# Antibody Fv variants against a bacterial thiol peroxidase

The target was a bacterial thiol peroxidase, an enzyme that reduces peroxides. Its site comprised two helices and adjoining loops, mixing charged and nonpolar side chains.

Target sequence: MTVTFQNNPVSISGSFPKVGDRLPSFTLCGADLNDLSNEDFKGKKIVMSIFPSIDTPVCSKSVKVLQNALMTRNDTVLLCVSADLPFAMSRFCTEHAVANVTNASFFREPAFTERFGVNLNEGALRGLAARAVIVADEFGVITHSELVNEITNEPDYDRILMSL

Starting Fv: VH: EVQLQQSGAELVKPGSSVKISCKTSGDSFTKAVINWVKQSHGKSLEWIGNIFPEDGYTRYNQKFKGKATLTVDKSSSTAYIQLNSLTSEDSAVYYCARRADVTKESVTMSIAYWGQGTTLTVSS VL: DIVMTQSPASLSASVGDTVTITCRASEFVSDFLTWYQQKQGGSPQLLVYAASNLADAVPSRFSGSGSGTQFSLKINRLQPEDFGTYYCQHSLYPPKAFGGGTKLEIK

Co-folded model of the target and the binder:
Amino acid sequence: MTVTFQNNPVSISGSFPKVGDRLPSFTLCGADLNDLSNEDFKGKKIVMSIFPSIDTPVCSKSVKVLQNALMTRNDTVLLCVSADLPFAMSRFCTEHAVANVTNASFFREPAFTERFGVNLNEGALRGLAARAVIVADEFGVITHSELVNEITNEPDYDRILMSL
Amino acid sequence: EVQLQQSGAELVKPGSSVKISCKTSGDSFTKAVINWVKQSHGKSLEWIGNIFPEDGYTRYNQKFKGKATLTVDKSSSTAYIQLNSLTSEDSAVYYCARRADVTKESVTMSIAYWGQGTTLTVSS
Amino acid sequence: DIVMTQSPASLSASVGDTVTITCRASEFVSDFLTWYQQKQGGSPQLLVYAASNLADAVPSRFSGSGSGTQFSLKINRLQPEDFGTYYCQHSLYPPKAFGGGTKLEIK
Repeated sequence: MTVTFQNNPVSISGSFPKVGDRLPSFTLCGADLNDLSNEDFKGKKIVMSIFPSIDTPVCSKSVKVLQNALMTRNDTVLLCVSADLPFAMSRFCTEHAVANVTNASFFREPAFTERFGVNLNEGALRGLAARAVIVADEFGVITHSELVNEITNEPDYDRILMSL
Repeated sequence: EVQLQQSGAELVKPGSSVKISCKTSGDSFTKAVINWVKQSHGKSLEWIGNIFPEDGYTRYNQKFKGKATLTVDKSSSTAYIQLNSLTSEDSAVYYCARRADVTKESVTMSIAYWGQGTTLTVSS
Repeated sequence: DIVMTQSPASLSASVGDTVTITCRASEFVSDFLTWYQQKQGGSPQLLVYAASNLADAVPSRFSGSGSGTQFSLKINRLQPEDFGTYYCQHSLYPPKAFGGGTKLEIK
């Protein structure tokens, strides 16, 4: 299975979840260096934004757009997931006045990318995650499932917001 | 360049149905949600609903549920609106419109491209 | 549903004037607010997106401002080509409502 980076094929591994599936279980490193899991978000809708790194322009733009769109929703969590260390993700949020997101890192849980079907297998980006957005309802059922084919493209914000 | 070409003006009787087409050209058809907008007598614009060309997923303004049905034909890059049980209050100009491709940094979620409009006149 | 209230409904001004059009959302829309210009006989055209960003080829005499629920479009030094009707629209959650429009007429 492949996606593209700047229009060049990149191999991807794992099985990307589909609408109607239950959100796969995860353990990620939160901003306080404690583990985050599905249980920490029980009863909430989740917008899971997965990306190669917070330090790229597309990632930073998408986090800001989603935060601004979701900031008045008390029933929804924006979960931002990447290989970045929590320190880098926190620095980004401080520098860009991003306050209403939950940062989560798979730096010590590399199996995450395979489990979620976003693992970049080869090349310069290997070990990073592809760009994806998964939305789950308050019962953990996926209502939006988007694997962005060209990694440098933004996700479909209209579709994400309409799935809530 | 993205272009939206709508079908021509329609003159119809009350109680009938009409189907207006919107053919798109240019890149990004599968990434470009298509909106439909009603304009009565050159006045206010009303958002009818939108449709995602890739899978046909739709959302409607509740005011237009049962009145309007949105569809797409992905193979011809054409979106359609069907209007049923027409009355004189349905007389208006109908626009198809789409946002820019999500790769355009500056116009995410805003409508950027409009069709020329299709005038519908419902008269006995 | 989010309702957009636009004022004034019409406005008369002379070439060279500065005018301001306002738009208010009934609920918070952050900066997901778009302005369109529609000239007689034409389709609406994108003017300002994300509350304050000018679309391509839009003259710098146009400016948008605001966030949350209160928004303004300002046009400095009106030109003959600026007369027409202006609409705001929020682009957050469906229904993506438009304001009622402001017809800008030459005095």

All structures were modeled, so every binding effect below is a prediction rather than a measurement. Binder residues are labeled VH or VL and numbered sequentially along each chain; unlabeled residues belong to the target. Each trial was compared with the parent sequence, the best design up to that point.

## The Asp156–Met162 stretch

Trial 1 combined VH Arg99Ala and Met109Phe with VL Tyr93Ser and Lys96Ser, and the predicted binding outlook was strongly negative. No reliable pose emerged. In the parent, VH Arg99 formed salt bridges with Asp156 and Asp158, and VL Lys96 with Asp158. VH Met109 and VL Tyr93 both lay against Leu161. Removing the positive charges plausibly left the aspartates without partners.

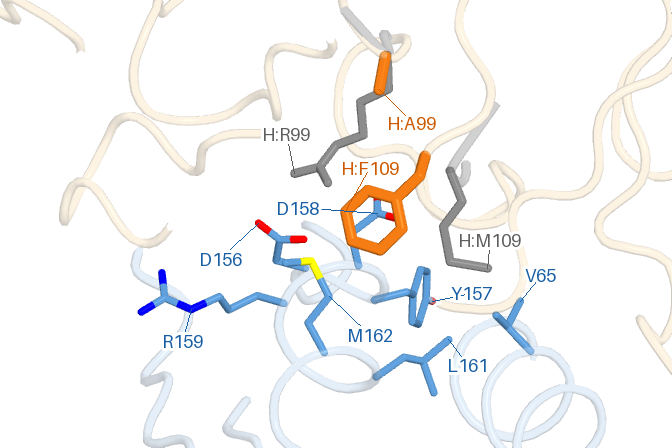
VH Met109Phe and Arg99Ala on the parent pose near Asp156, Asp158 and Leu161, with old side chains gray, new ones orange and target residues blue. Only one of the repeated predictions is pictured each time, with dashes for its possible hydrogen bonds; the text follows the consensus of the predictions, so the two can differ.

In trial 2, VH Phe52Arg and Met109Phe appeared to leave the modeled binder much worse at binding. VH Phe52 had rested against Asp158, Arg159 and Met162. The variant could not be placed reliably, but arginine may have been repelled by Arg159, or the rigid ring may have fitted poorly where flexible methionine had been.

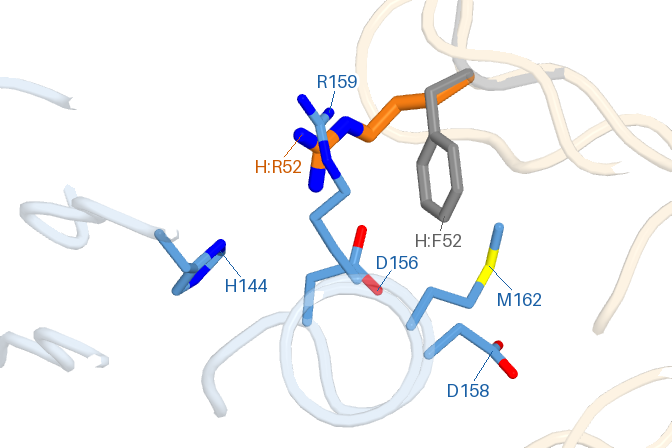
VH Phe52Arg on the parent pose near Asp158, Arg159 and Met162.

With VH Phe52Tyr, Arg59Tyr and Ser110Pro and VL Lys96Arg in place in trial 3, predicted binding rose. VL Arg96 kept the Asp158 salt bridge, added a hydrogen bond to that residue's backbone and touched Met162, consistent with arginine's broader hydrogen-bonding group. VH Tyr59 gave up arginine's hydrogen bond to the Met162 backbone for one to Arg159, and lay against Arg159, Met162 and Ser163. VH Tyr52 touched only Arg159, and VH Pro110 made no lasting contact. The pose also shifted, so no single swap could be credited. This variant became the parent sequence.

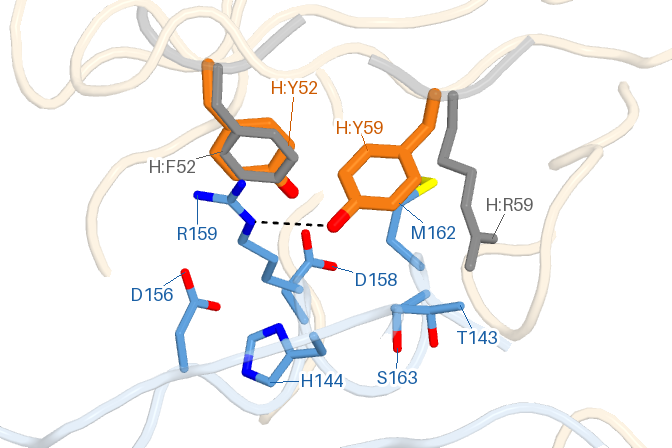
VH Arg59Tyr and Phe52Tyr near Arg159, Met162 and Ser163, with the earlier binder overlaid on the new pose.

With VH Lys31Asp, Tyr52Phe and Tyr59Arg and VL Arg96Lys in trial 4, the modeled complex seemed far more loosely bound. Three swaps restored starting residues, removing the tyrosines beside Arg159 and the arginine at Asp158, while VH Lys31 had made no steady contact. The starting design had docked with those restored residues, so contacts alone did not explain why this variant lacked a dependable pose.

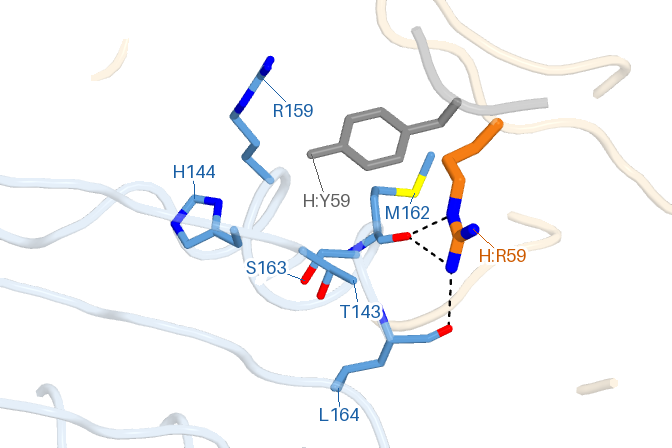
VH Tyr59Arg near Arg159, Met162 and Ser163.

## The CDR-L3 edge and the charged contacts

Trial 5 paired VH Arg99Lys with VL Pro94Tyr, and predicted affinity decreased sharply, with no credible docking. Lysine kept the charge but may have been unable to span Asp156 and Asp158 as arginine had. VL Pro94 had sat against Met162, where tyrosine would add bulk and relax the loop's backbone.

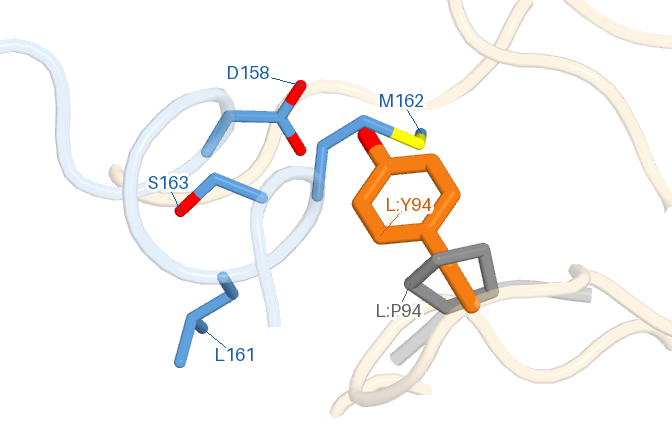
VL Pro94Tyr on the parent pose near Leu161 and Met162.

Modeling suggested that, upon VH Asp55Trp and VL Tyr93Val in trial 6, the binder lost much of its affinity. Its placement was uncertain. Tryptophan could not replace the VH Asp55 salt bridge to Arg159, and valine was probably too short to reach Arg73, which VL Tyr93 had contacted.

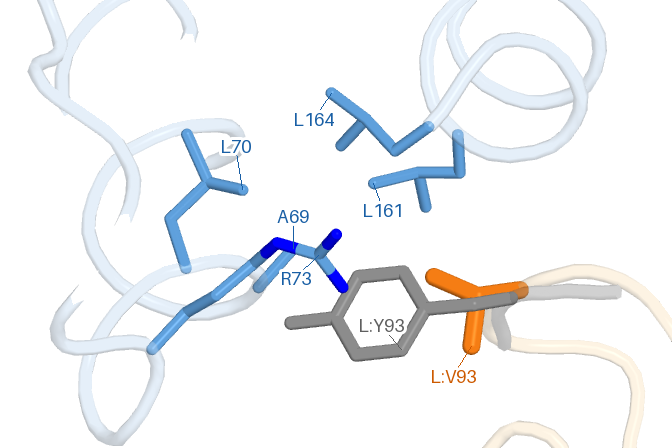
VL Tyr93Val on the parent pose near Ala69, Arg73 and Leu161.

For VH Tyr52Leu with Arg99Lys in trial 7, the computed outlook was very unfavorable, and the pose was unresolved. Leucine removed the flat ring lying against Arg159. As in trial 5, lysine may have been a poor partner for the two aspartates, though neither trial tested it alone.

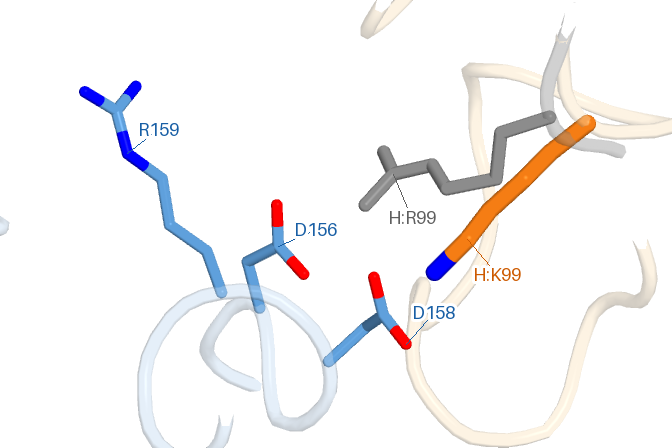
VH Arg99Lys on the parent pose near Asp156 and Asp158.

In trial 8, VH Tyr57Leu and Arg99Tyr appeared to make the binder far weaker in the model, which settled on no pose. VH Tyr57 had touched Val19, a nonpolar contact that leucine might in principle supply. Uncharged tyrosine at VH position 99, however, could not form the salt bridges to Asp156 and Asp158.

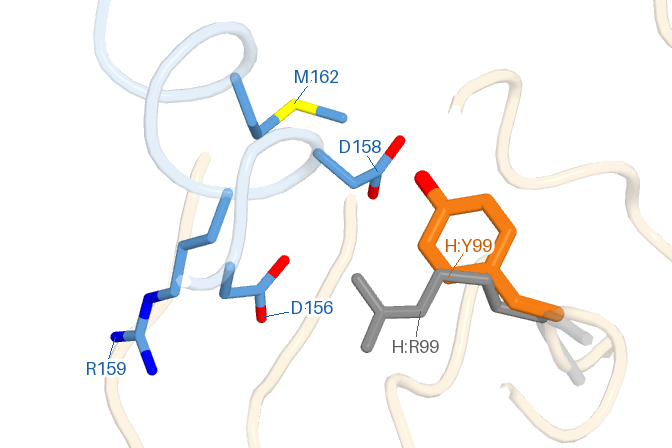
VH Arg99Tyr on the parent pose near Asp156 and Asp158.

With VH Asp55Gln, Tyr59Thr and Arg99Tyr and VL Pro94Leu in trial 9, predicted binding fell steeply. The swaps neutralized the partners of Arg159 and of the aspartate pair, and replaced two rings that had covered Met162. With no trustworthy structure, their contributions could not be separated.

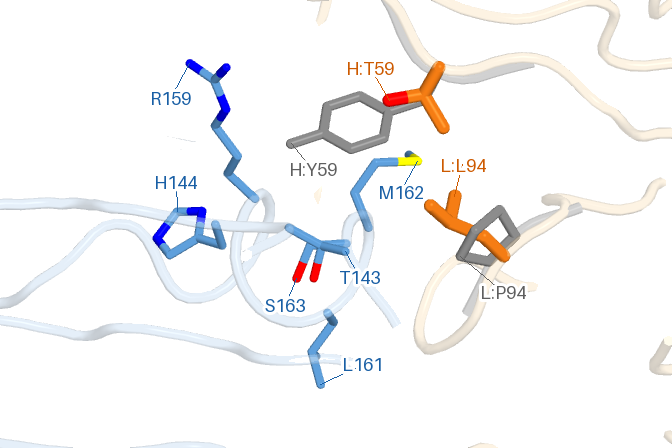
VH Tyr59Thr and VL Pro94Leu on the parent pose near Arg159, Met162 and Ser163.

With VH Asp55Lys and Tyr59Ser and VL Tyr93Gly and Arg96Asn in trial 10, the predicted complex seemed much looser and had no well-defined arrangement. Lysine put a like charge where aspartate had paired with Arg159, and asparagine could not keep the Asp158 salt bridge. Serine and glycine probably also left gaps beside Met162 and Arg73, respectively.

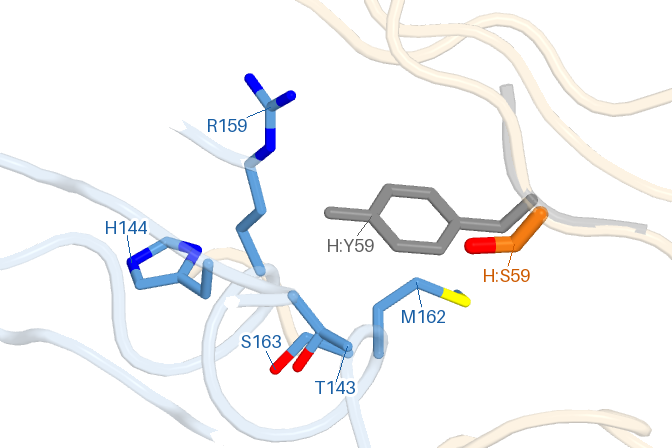
VH Tyr59Ser on the parent pose near Arg159, Met162 and Ser163.

Trial 11 combined VH Tyr52Leu and Arg99Tyr, and computed affinity dropped far below that of the parent sequence. Again no pose was dependable. The swaps removed both the ring against Arg159 and the charge facing Asp156 and Asp158, so tyrosine at VH position 99 remained untested in isolation.

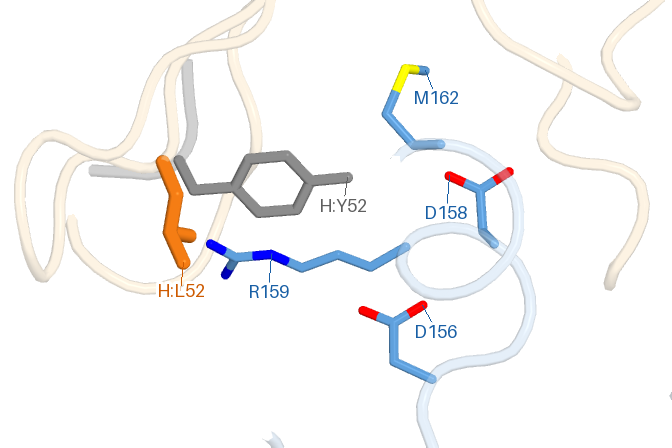
VH Tyr52Leu on the parent pose near Asp156, Asp158 and Arg159.

## CDR-H2, CDR-L1 and CDR-H3

Modeling suggested that, upon VH Asn50Pro and Gly56Asp in trial 12, the binder gained affinity. VH Pro50 touched Met162 as asparagine had, and VH Asp56, like glycine, made no steady contact. Nearby, VH Tyr52 gained a hydrogen bond to Asp156 and VH Tyr57 moved from Val19 to Arg159, while VH Tyr59 lost its hydrogen bond to Arg159. The benefit may therefore have come indirectly, through loop shape. Both swaps were carried forward.

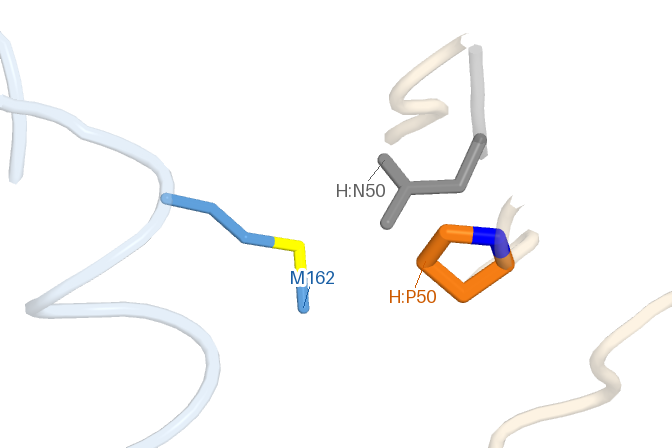
VH Asn50Pro beside Met162.

For VH Pro50Thr and Thr103His with VL Phe28Trp and Arg96Leu in trial 13, the predicted outlook was negative. VL Trp28 kept the Met71 contact, reached Thr72 and hydrogen-bonded to the Asn68 backbone. VH Thr50 still touched Met162, and VH His103 lost threonine's faint contact with Glu154. VL Leu96 only grazed Met162, forfeiting the salt bridge and backbone hydrogen bond to Asp158. That loss, along with the VH Tyr52 bond to Asp156, may have outweighed the gains, and the parent sequence was kept.

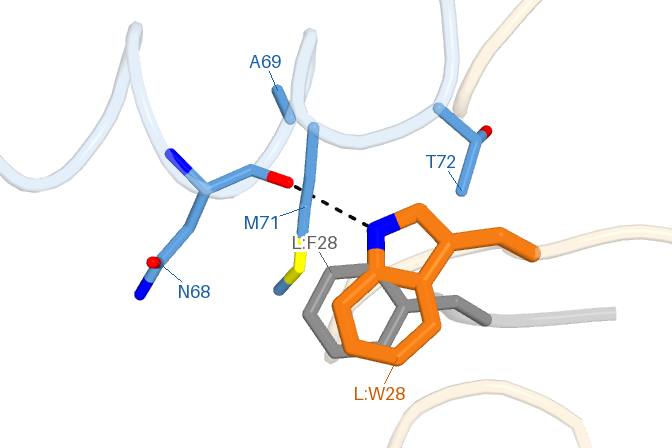
VL Phe28Trp near Asn68, Met71 and Thr72.

In trial 14, VH Met109Arg and VL Asp31Asn appeared to improve modeled binding. VH Arg109 retained methionine's backbone hydrogen bond to Asp158 and added a salt bridge to Asp156, although VH Val102 and Lys104 lost contacts. VL position 31 made no steady contact before or after. The extra positive charge at the aspartates was the likelier cause, but it was not isolated. Both swaps were retained.

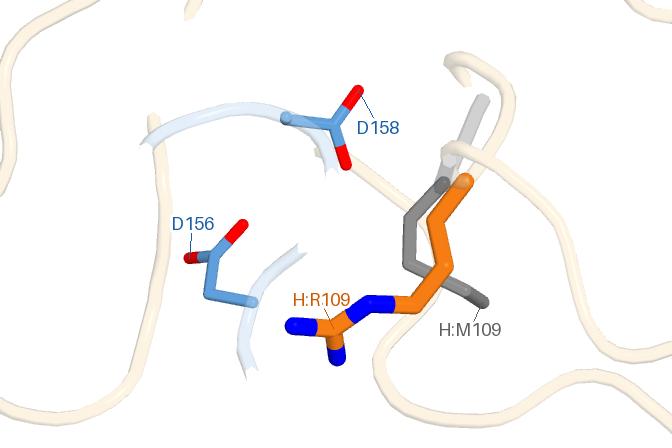
VH Met109Arg beside Asp156 and Asp158.

## What the target favors

The trial 14 variant was the best overall, with a confidently modeled interface and much better predicted binding than the start. It carried the swaps from trials 3, 12 and 14.

Final Fv: VH: EVQLQQSGAELVKPGSSVKISCKTSGDSFTKAVINWVKQSHGKSLEWIGPIYPEDDYTYYNQKFKGKATLTVDKSSSTAYIQLNSLTSEDSAVYYCARRADVTKESVTRPIAYWGQGTTLTVSS VL: DIVMTQSPASLSASVGDTVTITCRASEFVSNFLTWYQQKQGGSPQLLVYAASNLADAVPSRFSGSGSGTQFSLKINRLQPEDFGTYYCQHSLYPPRAFGGGTKLEIK

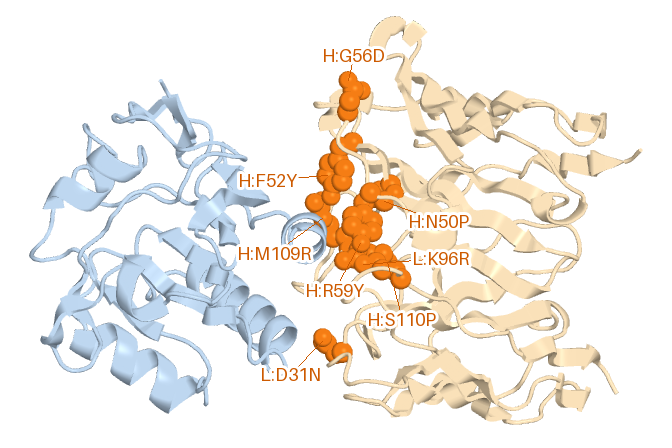
The final complex, with the target pale blue, the binder pale orange and side chains that differ from the start as orange spheres.

The predictions favored arginines at VH 99, VH 109 and VL 96 facing the Asp156–Asp158 pair. Arg159 suited an acidic partner, VH Asp55, flanked by the rings of VH Tyr52 and Tyr57. Met162 was covered by the cyclic side chains of VH Trp47, Pro50 and Tyr59 and VL Pro94. VL Phe28, Phe32, Leu92 and Tyr93 supplied large, mostly nonpolar surfaces along Val65–Arg73.

The models argued against replacing VH Arg99, even with lysine, neutralizing VL position 96, putting positive charge at VH 52 or 55, or trading interface tyrosines for smaller residues. Because every trial combined swaps, these preferences remain inferences.